The starting design is a nanobody set against a dTTP/UTP pyrophosphatase from Acetobacteraceae. Its CDR2 and neighboring framework lie across a target strand and helix, while CDR3 reaches from that helix to nearby loops. Every structure and binding effect described here is computed, and none has been measured at the bench.

Target: MHHSSFLLENSDFPITLASASPRRLQLLEQIGINPEKIVHPRINETPQKKELPRQYVQRLAQEKLSAGRELSLESPMILAADTVAAAGRRILNKTKDVKIAEKQLRLLSGRRHRVYTAVILYNAKTQRISSRLVCTIVHFSRLTDKQLFSYLETDEWKDKAGSYAIQGYAASFIKSINGSYSNVVGLPLFETAQLIRGQGLIP

Starting nanobody: QWQLVESGGGLVQAGGSLRLSCTASGFTVSDFSMGWYRQTAGNEREWVAFITLRGKTFYADSVKGRFTISRDNAKNTVYLQMNSLKPEDTAVYYCAAWNFMEHVESWGQGTPVTVSS

Backbone model:
Amino acid sequence: MHHSSFLLENSDFPITLASASPRRLQLLEQIGINPEKIVHPRINETPQKKELPRQYVQRLAQEKLSAGRELSLESPMILAADTVAAAGRRILNKTKDVKIAEKQLRLLSGRRHRVYTAVILYNAKTQRISSRLVCTIVHFSRLTDKQLFSYLETDEWKDKAGSYAIQGYAASFIKSINGSYSNVVGLPLFETAQLIRGQGLIP
Amino acid sequence: QWQLVESGGGLVQAGGSLRLSCTASGFTVSDFSMGWYRQTAGNEREWVAFITLRGKTFYADSVKGRFTISRDNAKNTVYLQMNSLKPEDTAVYYCAAWNFMEHVESWGQGTPVTVSS
């Protein structure tokens, strides 16, 4: 009852994933896309002044793609992405600092916020760049102090945009989403699959 | 109840080798994608290697050709064989496991590795 035998089919896709995110790798594998290579581009992720969350995420995805191309000049295709959680114009960066995480979770409590992912695919043969910007609205219930501090005692929030992971305990705080669940996890799979299908690769 | 415990770290001279172990309890390593990360003081965790459910392996460019990730299902353990070690490999090494179908992300406590010049 383990699905690995179904996923043990054959050939790798001719795609380099420009991300060391285990969530993105696992999400791609979920839909049968097994990258042939991973590179980890290093870029400056500091938001620019007055930069809107959707502008920020698009810029970072492009910069990760550019850096990834330099690290993998031979790759037929390179996939890069960046994800941000935002409350209005405020970008909720991932953190390991519990005080920052508490402030972020209190800001999200009882509110709707947006998760943006920019996904970008470069095809070296055609020299074309294809991209999608995906927005998902996430509605948090109001958190009691007890719920908040219990959550912060876990490690689940660390290094996550908005200081939460929808796949875990924080699912019990989320009243609804409008958009892509996989986007909130870290990679919008419908849009990613459409970009890859547009390159003539089978499903 | 789900735990990952790293071992095998220590002090080694440049050019030397170490083998890190990551033993799981409460779950079966063959049901999970596994990885190794490392962290130096004041820096973010850096990805080192992955092994997928299918057993496909990926390596960071900085370790490619020198490090090997492997899985021993009988011992419920994932290894990182580190050869030709450099002072730049000095870090605390962490093992991690994840599986989206079971909503699991688990990290070990870390094992320090020091490579002297």

Residues are numbered sequentially along each chain, not by an antibody scheme. The binder's Trp47, Phe50 and Phe58 cover a largely nonpolar patch that includes the target's Ala20, Leu25 and Ile38. In CDR3, Trp98 rests on target Pro22 and Phe100 on target Gln26. Binder Lys56 and Glu105 form salt bridges with target Asp12 and Lys160, respectively. Each step mutates the running best, initially this design.

What does p.Arg54Lys + p.Trp98Phe do? Arg54 in CDR2 grazes target Glu9, Asn10 and Asn34, and Trp98 sits on target Pro22. Predicted binding is reduced, so the start stays. Phe98 still meets Pro22, while Lys54 and binder Thr52 both pick up target Glu29. The smaller ring may cover the proline less well, but either mutation could be responsible.

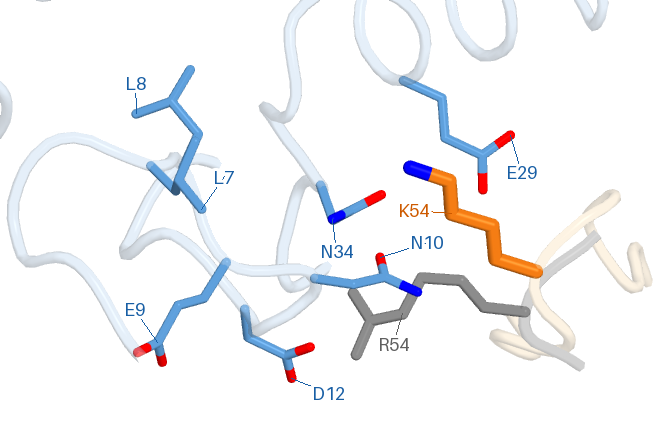
The p.Arg54Lys site, with the old side chain gray, the new one orange, and target residues including Glu9, Glu29 and Asn34 blue. Throughout, dashed lines are the polar contacts of just the one model drawn; a bond that most other predictions lack is treated as absent in the text.

How about p.Leu53Tyr, at a CDR2 position with no lasting target contact? The variant is predicted to bind far more weakly and is dropped. It cannot be placed reliably on the target, so contacts offer no explanation.

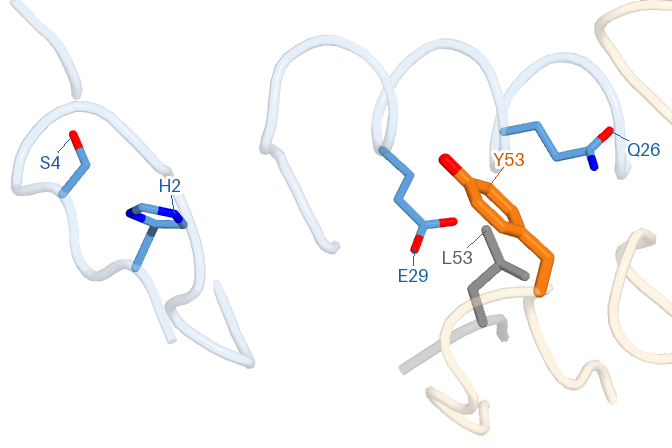
Mutation p.Leu53Tyr with target His2, Ser4, Gln26 and Glu29.

What happens with p.Phe58Ile? This CDR2 ring lies against target Leu25, Pro35, Lys37 and Ile38. Predicted binding is sharply reduced, and Phe58 stays. No dependable pose emerges, but a short, branched side chain plausibly cannot span the patch that the flat ring covers.

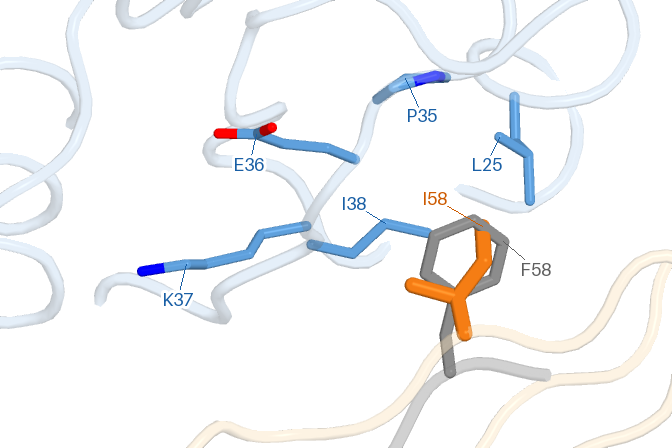
Mutation p.Phe58Ile beside target Leu25, Pro35, Lys37 and Ile38.

Does p.Asn99His matter, given that this CDR3 asparagine only brushes target Gln26? The variant is predicted to bind more weakly and is set aside. Its placement is uncertain, and so faint an original contact does not explain the loss.

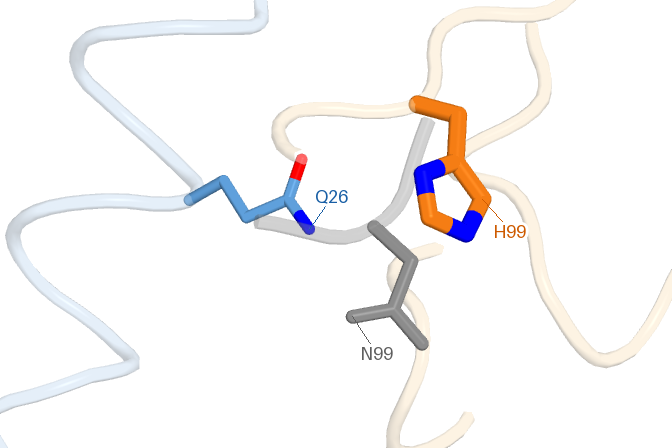
Mutation p.Asn99His and target Gln26.

What comes of p.Leu53Arg + p.Glu102Arg? Neither old residue, in CDR2 and CDR3 respectively, touches the target consistently. Predicted binding is improved, and the pair enters the running best. Neither arginine makes a stable contact in this model, although binder His103 now leans on target Glu156. Added positive charge may suit a surface bearing Glu29 and Glu156, but the two mutations cannot be judged separately.

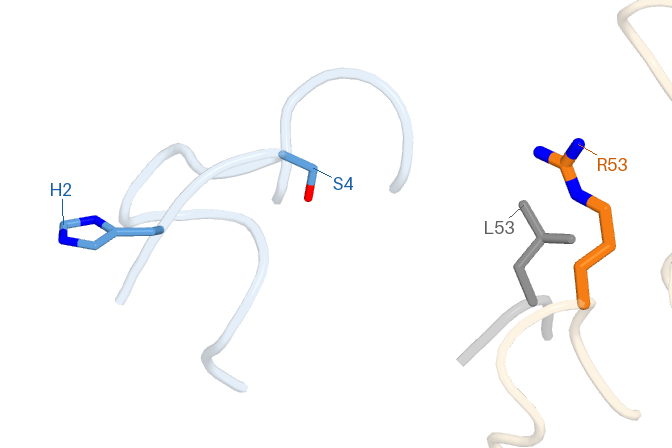
Mutation p.Leu53Arg with target His2 and Ser4.

How does p.Lys56Tyr + p.His103Arg fare? Lys56 in CDR2 pairs with target Asp12 and hydrogen-bonds to the backbone of Pro35. His103 in CDR3 hydrogen-bonds to target Glu156 and rests against it, Gln167 and Gly168. Predicted binding is greatly reduced, and neither mutation is kept. The pose is unreliable. Losing the salt bridge is one likely cost, though the arginine may contribute too.

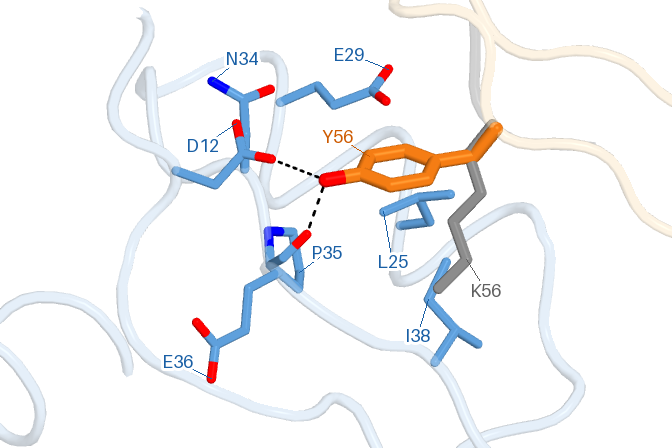
Mutation p.Lys56Tyr near target Asp12, Asn34 and Pro35, with the old binder overlaid on the new pose.

And p.Ser33Lys + p.Phe100Leu? Ser33 in CDR1 hydrogen-bonds to target Gln26, which Phe100 also holds through packing and a backbone hydrogen bond. This pair is predicted to bind much more weakly and is discarded. With no trustworthy pose, we can only suspect a poorly accommodated charge, the missing ring, or both.

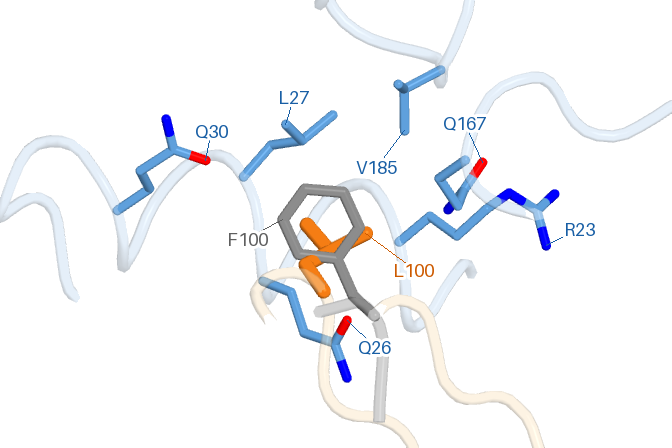
Mutation p.Phe100Leu among target Arg23, Gln26, Leu27 and Val185.

What is the effect of p.Thr52Arg, where the CDR2 threonine sits against target Glu29? Predicted binding is strongly reduced, so Thr52 remains. The arginine reaches target Leu25, Glu29 and Asn34, hydrogen-bonding to the last, and binder Arg53 gains a salt bridge to Glu29. However, binder Phe58 loses its packing on target Leu25, as does His103 on target Glu156. The long side chain seems to buy its contacts by disturbing more valuable ones.

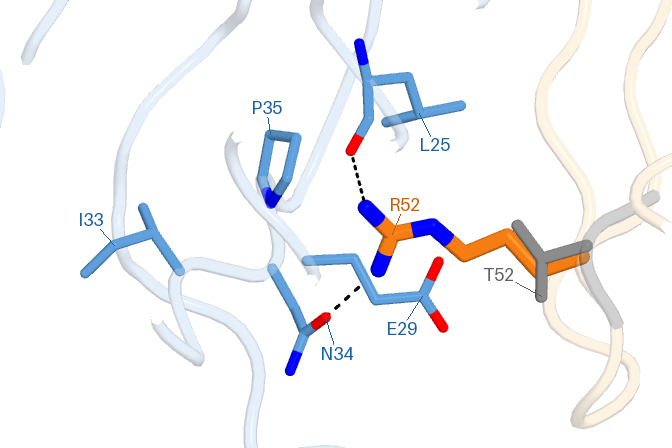
Mutation p.Thr52Arg with target Leu25, Glu29 and Asn34.

Where does p.His103Asn lead? The histidine contacts target Glu156, Gln167 and Gly168. The variant is predicted to bind more weakly and is not retained. Asn103 hydrogen-bonds to target Arg23 and Gln167, and through its backbone to Lys160. Meanwhile, binder Phe100 loses its backbone bond to target Gln26, and Glu105 its salt bridge to target Lys160. The loop appears to rearrange at a net cost.

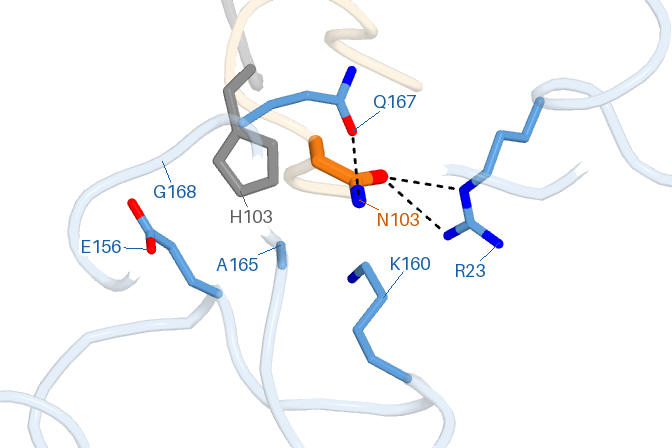
Mutation p.His103Asn amid target Arg23, Glu156, Lys160 and Gln167.

What about p.Lys56Asn, which replaces the partner of target Asp12 and the Pro35 backbone? Predicted binding is reduced, and the lysine stays. Asn56 hydrogen-bonds to target Asn34 instead. This single change suggests that a short, neutral side chain cannot make up for lysine's reach and charge.

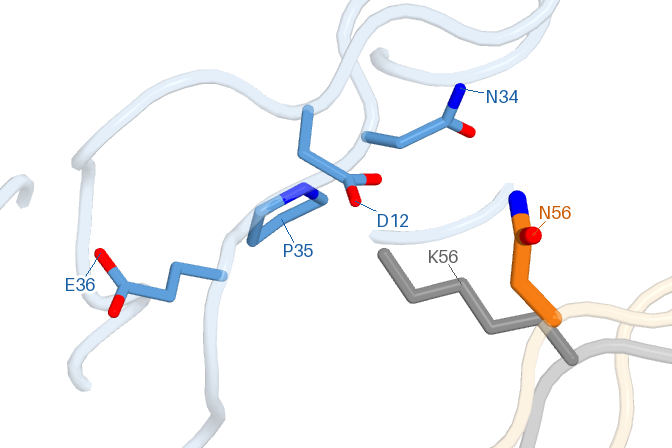
Mutation p.Lys56Asn beside target Asp12, Asn34 and Pro35.

How does the design respond to p.Ser33Leu, at the serine that hydrogen-bonds to target Gln26? It is predicted to bind far more tightly and becomes the running best. Leu33 nestles against target Pro22, Leu25 and Gln26. Covering this mostly nonpolar helix face is probably worth more than a hydrogen bond that water could also supply.

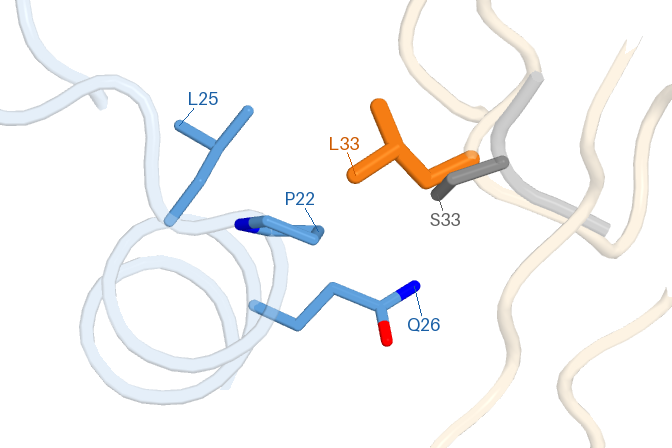
Mutation p.Ser33Leu with target Pro22, Leu25 and Gln26.

What follows from p.Phe50Tyr + p.His103Gly? Phe50 in CDR2 covers target Ala20, Pro22, Leu25 and Ile38, while His103 still meets target Glu156, Gln167 and Gly168. Predicted binding is improved, and both mutations carry forward. Tyr50 keeps Leu25 and Ile38 and adds a hydrogen bond to target His40, and the Gly103 backbone bonds to target Lys160. Binder Asp61 gains a salt bridge with target Lys37, and Phe100 trades target Pro22 and Arg23 for Leu27 and Val185. The new hydroxyl, a more flexible CDR3, or both could account for the gain.

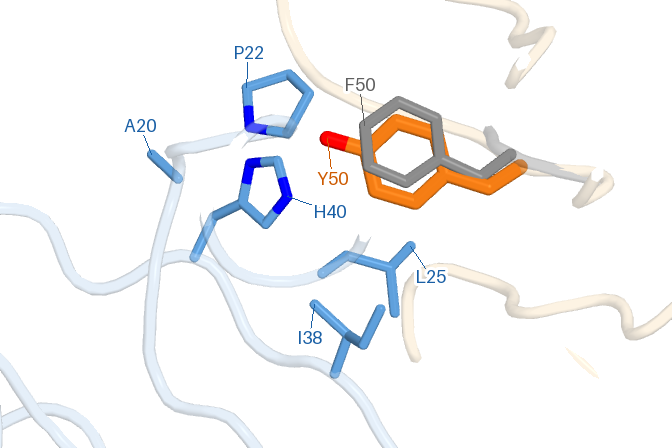
Mutation p.Phe50Tyr near target Leu25, Ile38 and His40.

What does p.Gly103Ile change, where the glycine backbone bonds to target Lys160? Predicted binding is greatly reduced, so glycine stays. Ile103 touches target Ala165 and Gln167, but the Lys160 bond disappears, along with binder Tyr50's bond to target His40 and Arg102's packing on target Tyr169. A branched side chain may prevent the loop shape that glycine allows.

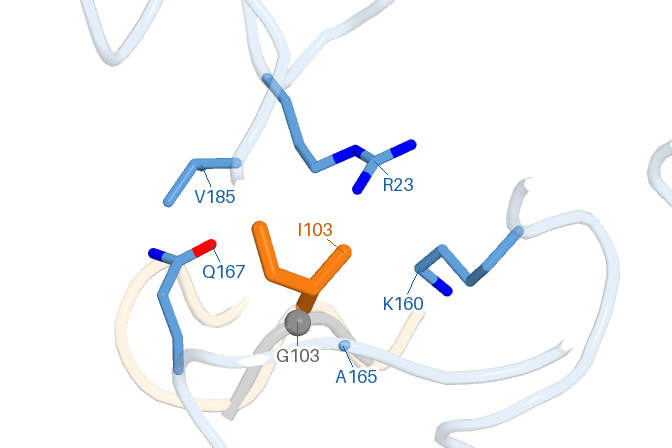
Mutation p.Gly103Ile with target Lys160, Ala165 and Gln167.

How does p.Leu33Tyr + p.Arg102Trp turn out? Leu33 lies on target Pro22, Leu25 and Gln26, and Arg102 by now pairs with target Glu156 and rests on Tyr169. The variant is predicted to bind far more weakly, leaving the running best in place. Tyr33 gives up Pro22 and hydrogen-bonds to target Glu29, while Trp102 finds no lasting partner. Binder Tyr50, Asp61 and Trp98 lose their polar links to target His40, Lys37 and Gln26. Extra bulk may shift the interface, though this step cannot say which ring is responsible.

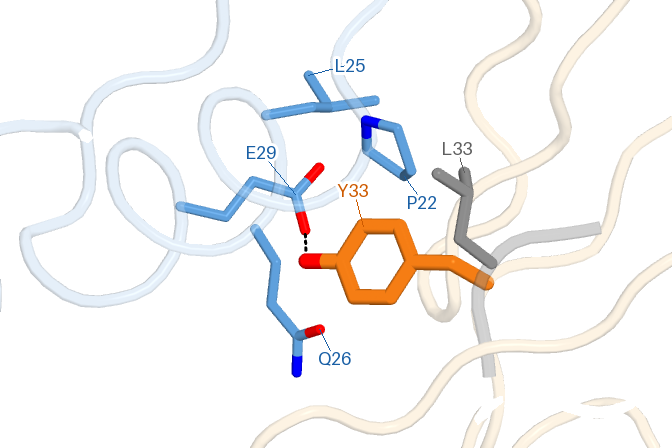
Mutation p.Leu33Tyr beside target Pro22, Leu25, Gln26 and Glu29.

And what of p.Tyr50Lys + p.Thr52Ala? Tyr50 contacts target Leu25, Ile38 and His40, whereas Thr52 now only skims target Leu25 and Glu29. Predicted binding is sharply reduced, and the pair is dropped. Lys50 still hydrogen-bonds to His40 but no longer covers Leu25 or Ile38, and binder Trp98 loses its backbone bond to target Gln26. The missing ring is a plausible cause, although the alanine's share is unknown.

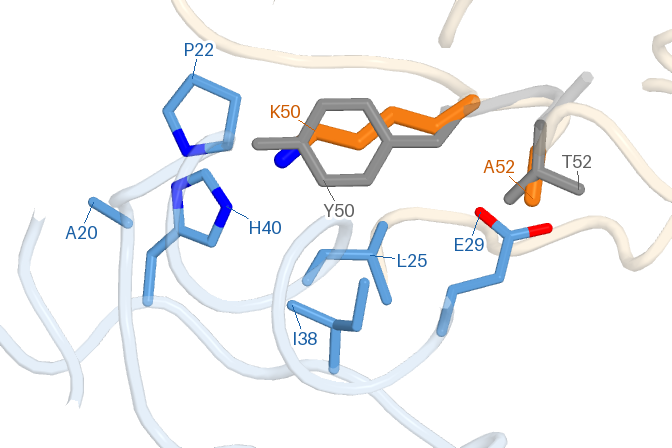
Mutations p.Tyr50Lys + p.Thr52Ala with target Leu25, Glu29, Ile38 and His40.

What does p.Arg102Ser do, given the arginine's salt bridge to target Glu156 and contact with Tyr169? Predicted binding is essentially unchanged, and the running best keeps Arg102. Ser102 only grazes target Glu156, Ala165, Gln167 and Gly168, and binder Phe100 loses a backbone bond to Gln167. The salt bridge apparently adds little, perhaps because water competes for both charges.

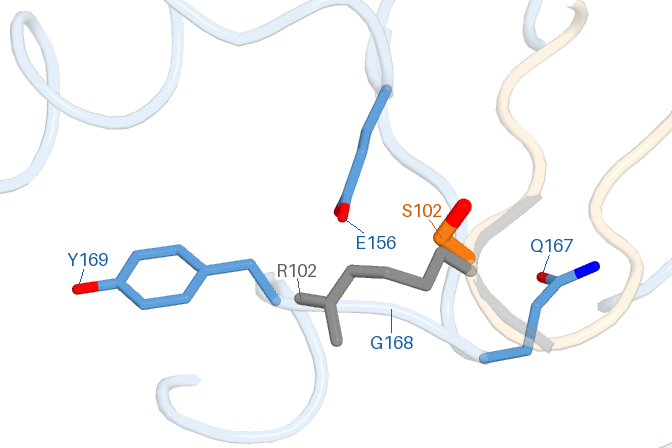
Mutation p.Arg102Ser near target Glu156, Gln167 and Tyr169.

The best design overall is p.Ser33Leu + p.Phe50Tyr + p.Leu53Arg + p.Glu102Arg + p.His103Gly. It is predicted to bind far more tightly than the start, with a confidently modelled interface.

Its sequence: QWQLVESGGGLVQAGGSLRLSCTASGFTVSDFLMGWYRQTAGNEREWVAYITRRGKTFYADSVKGRFTISRDNAKNTVYLQMNSLKPEDTAVYYCAAWNFMRGVESWGQGTPVTVSS

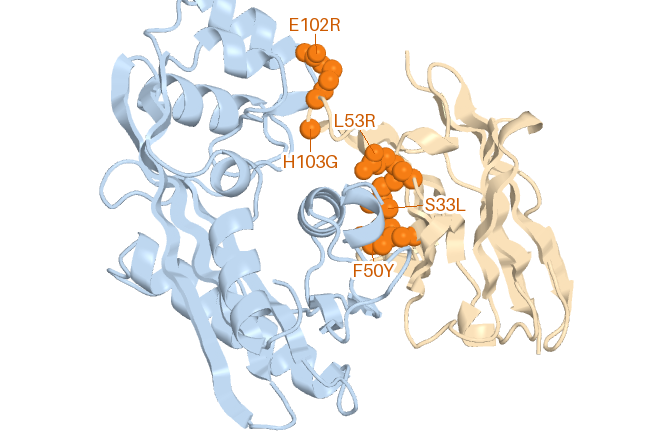
The final complex, with the target pale blue, the binder pale orange and side chains that differ from the start as orange spheres.

The predictions favor a binder that covers the target's Pro22, Leu25 and Ile38 with well-fitted nonpolar side chains. On the binder, the clearest cases are leucine at 33 and phenylalanine at 58. Rings at 50, 98 and 100 also carry the modelled interface, with Tyr50 reaching target His40, though each was changed only alongside another mutation. Around this core, the predictions favor lysine at 56 facing target Asp12, a compact threonine at 52 and glycine at 103. Arginines at 53 and 102 help as a pair, yet serine serves about as well at 102.

The changes to avoid, by these predictions, are tyrosine at 53, histidine at 99, a long arginine at 52, a branched isoleucine at 103, and any new polar contact that comes at the expense of the central packing.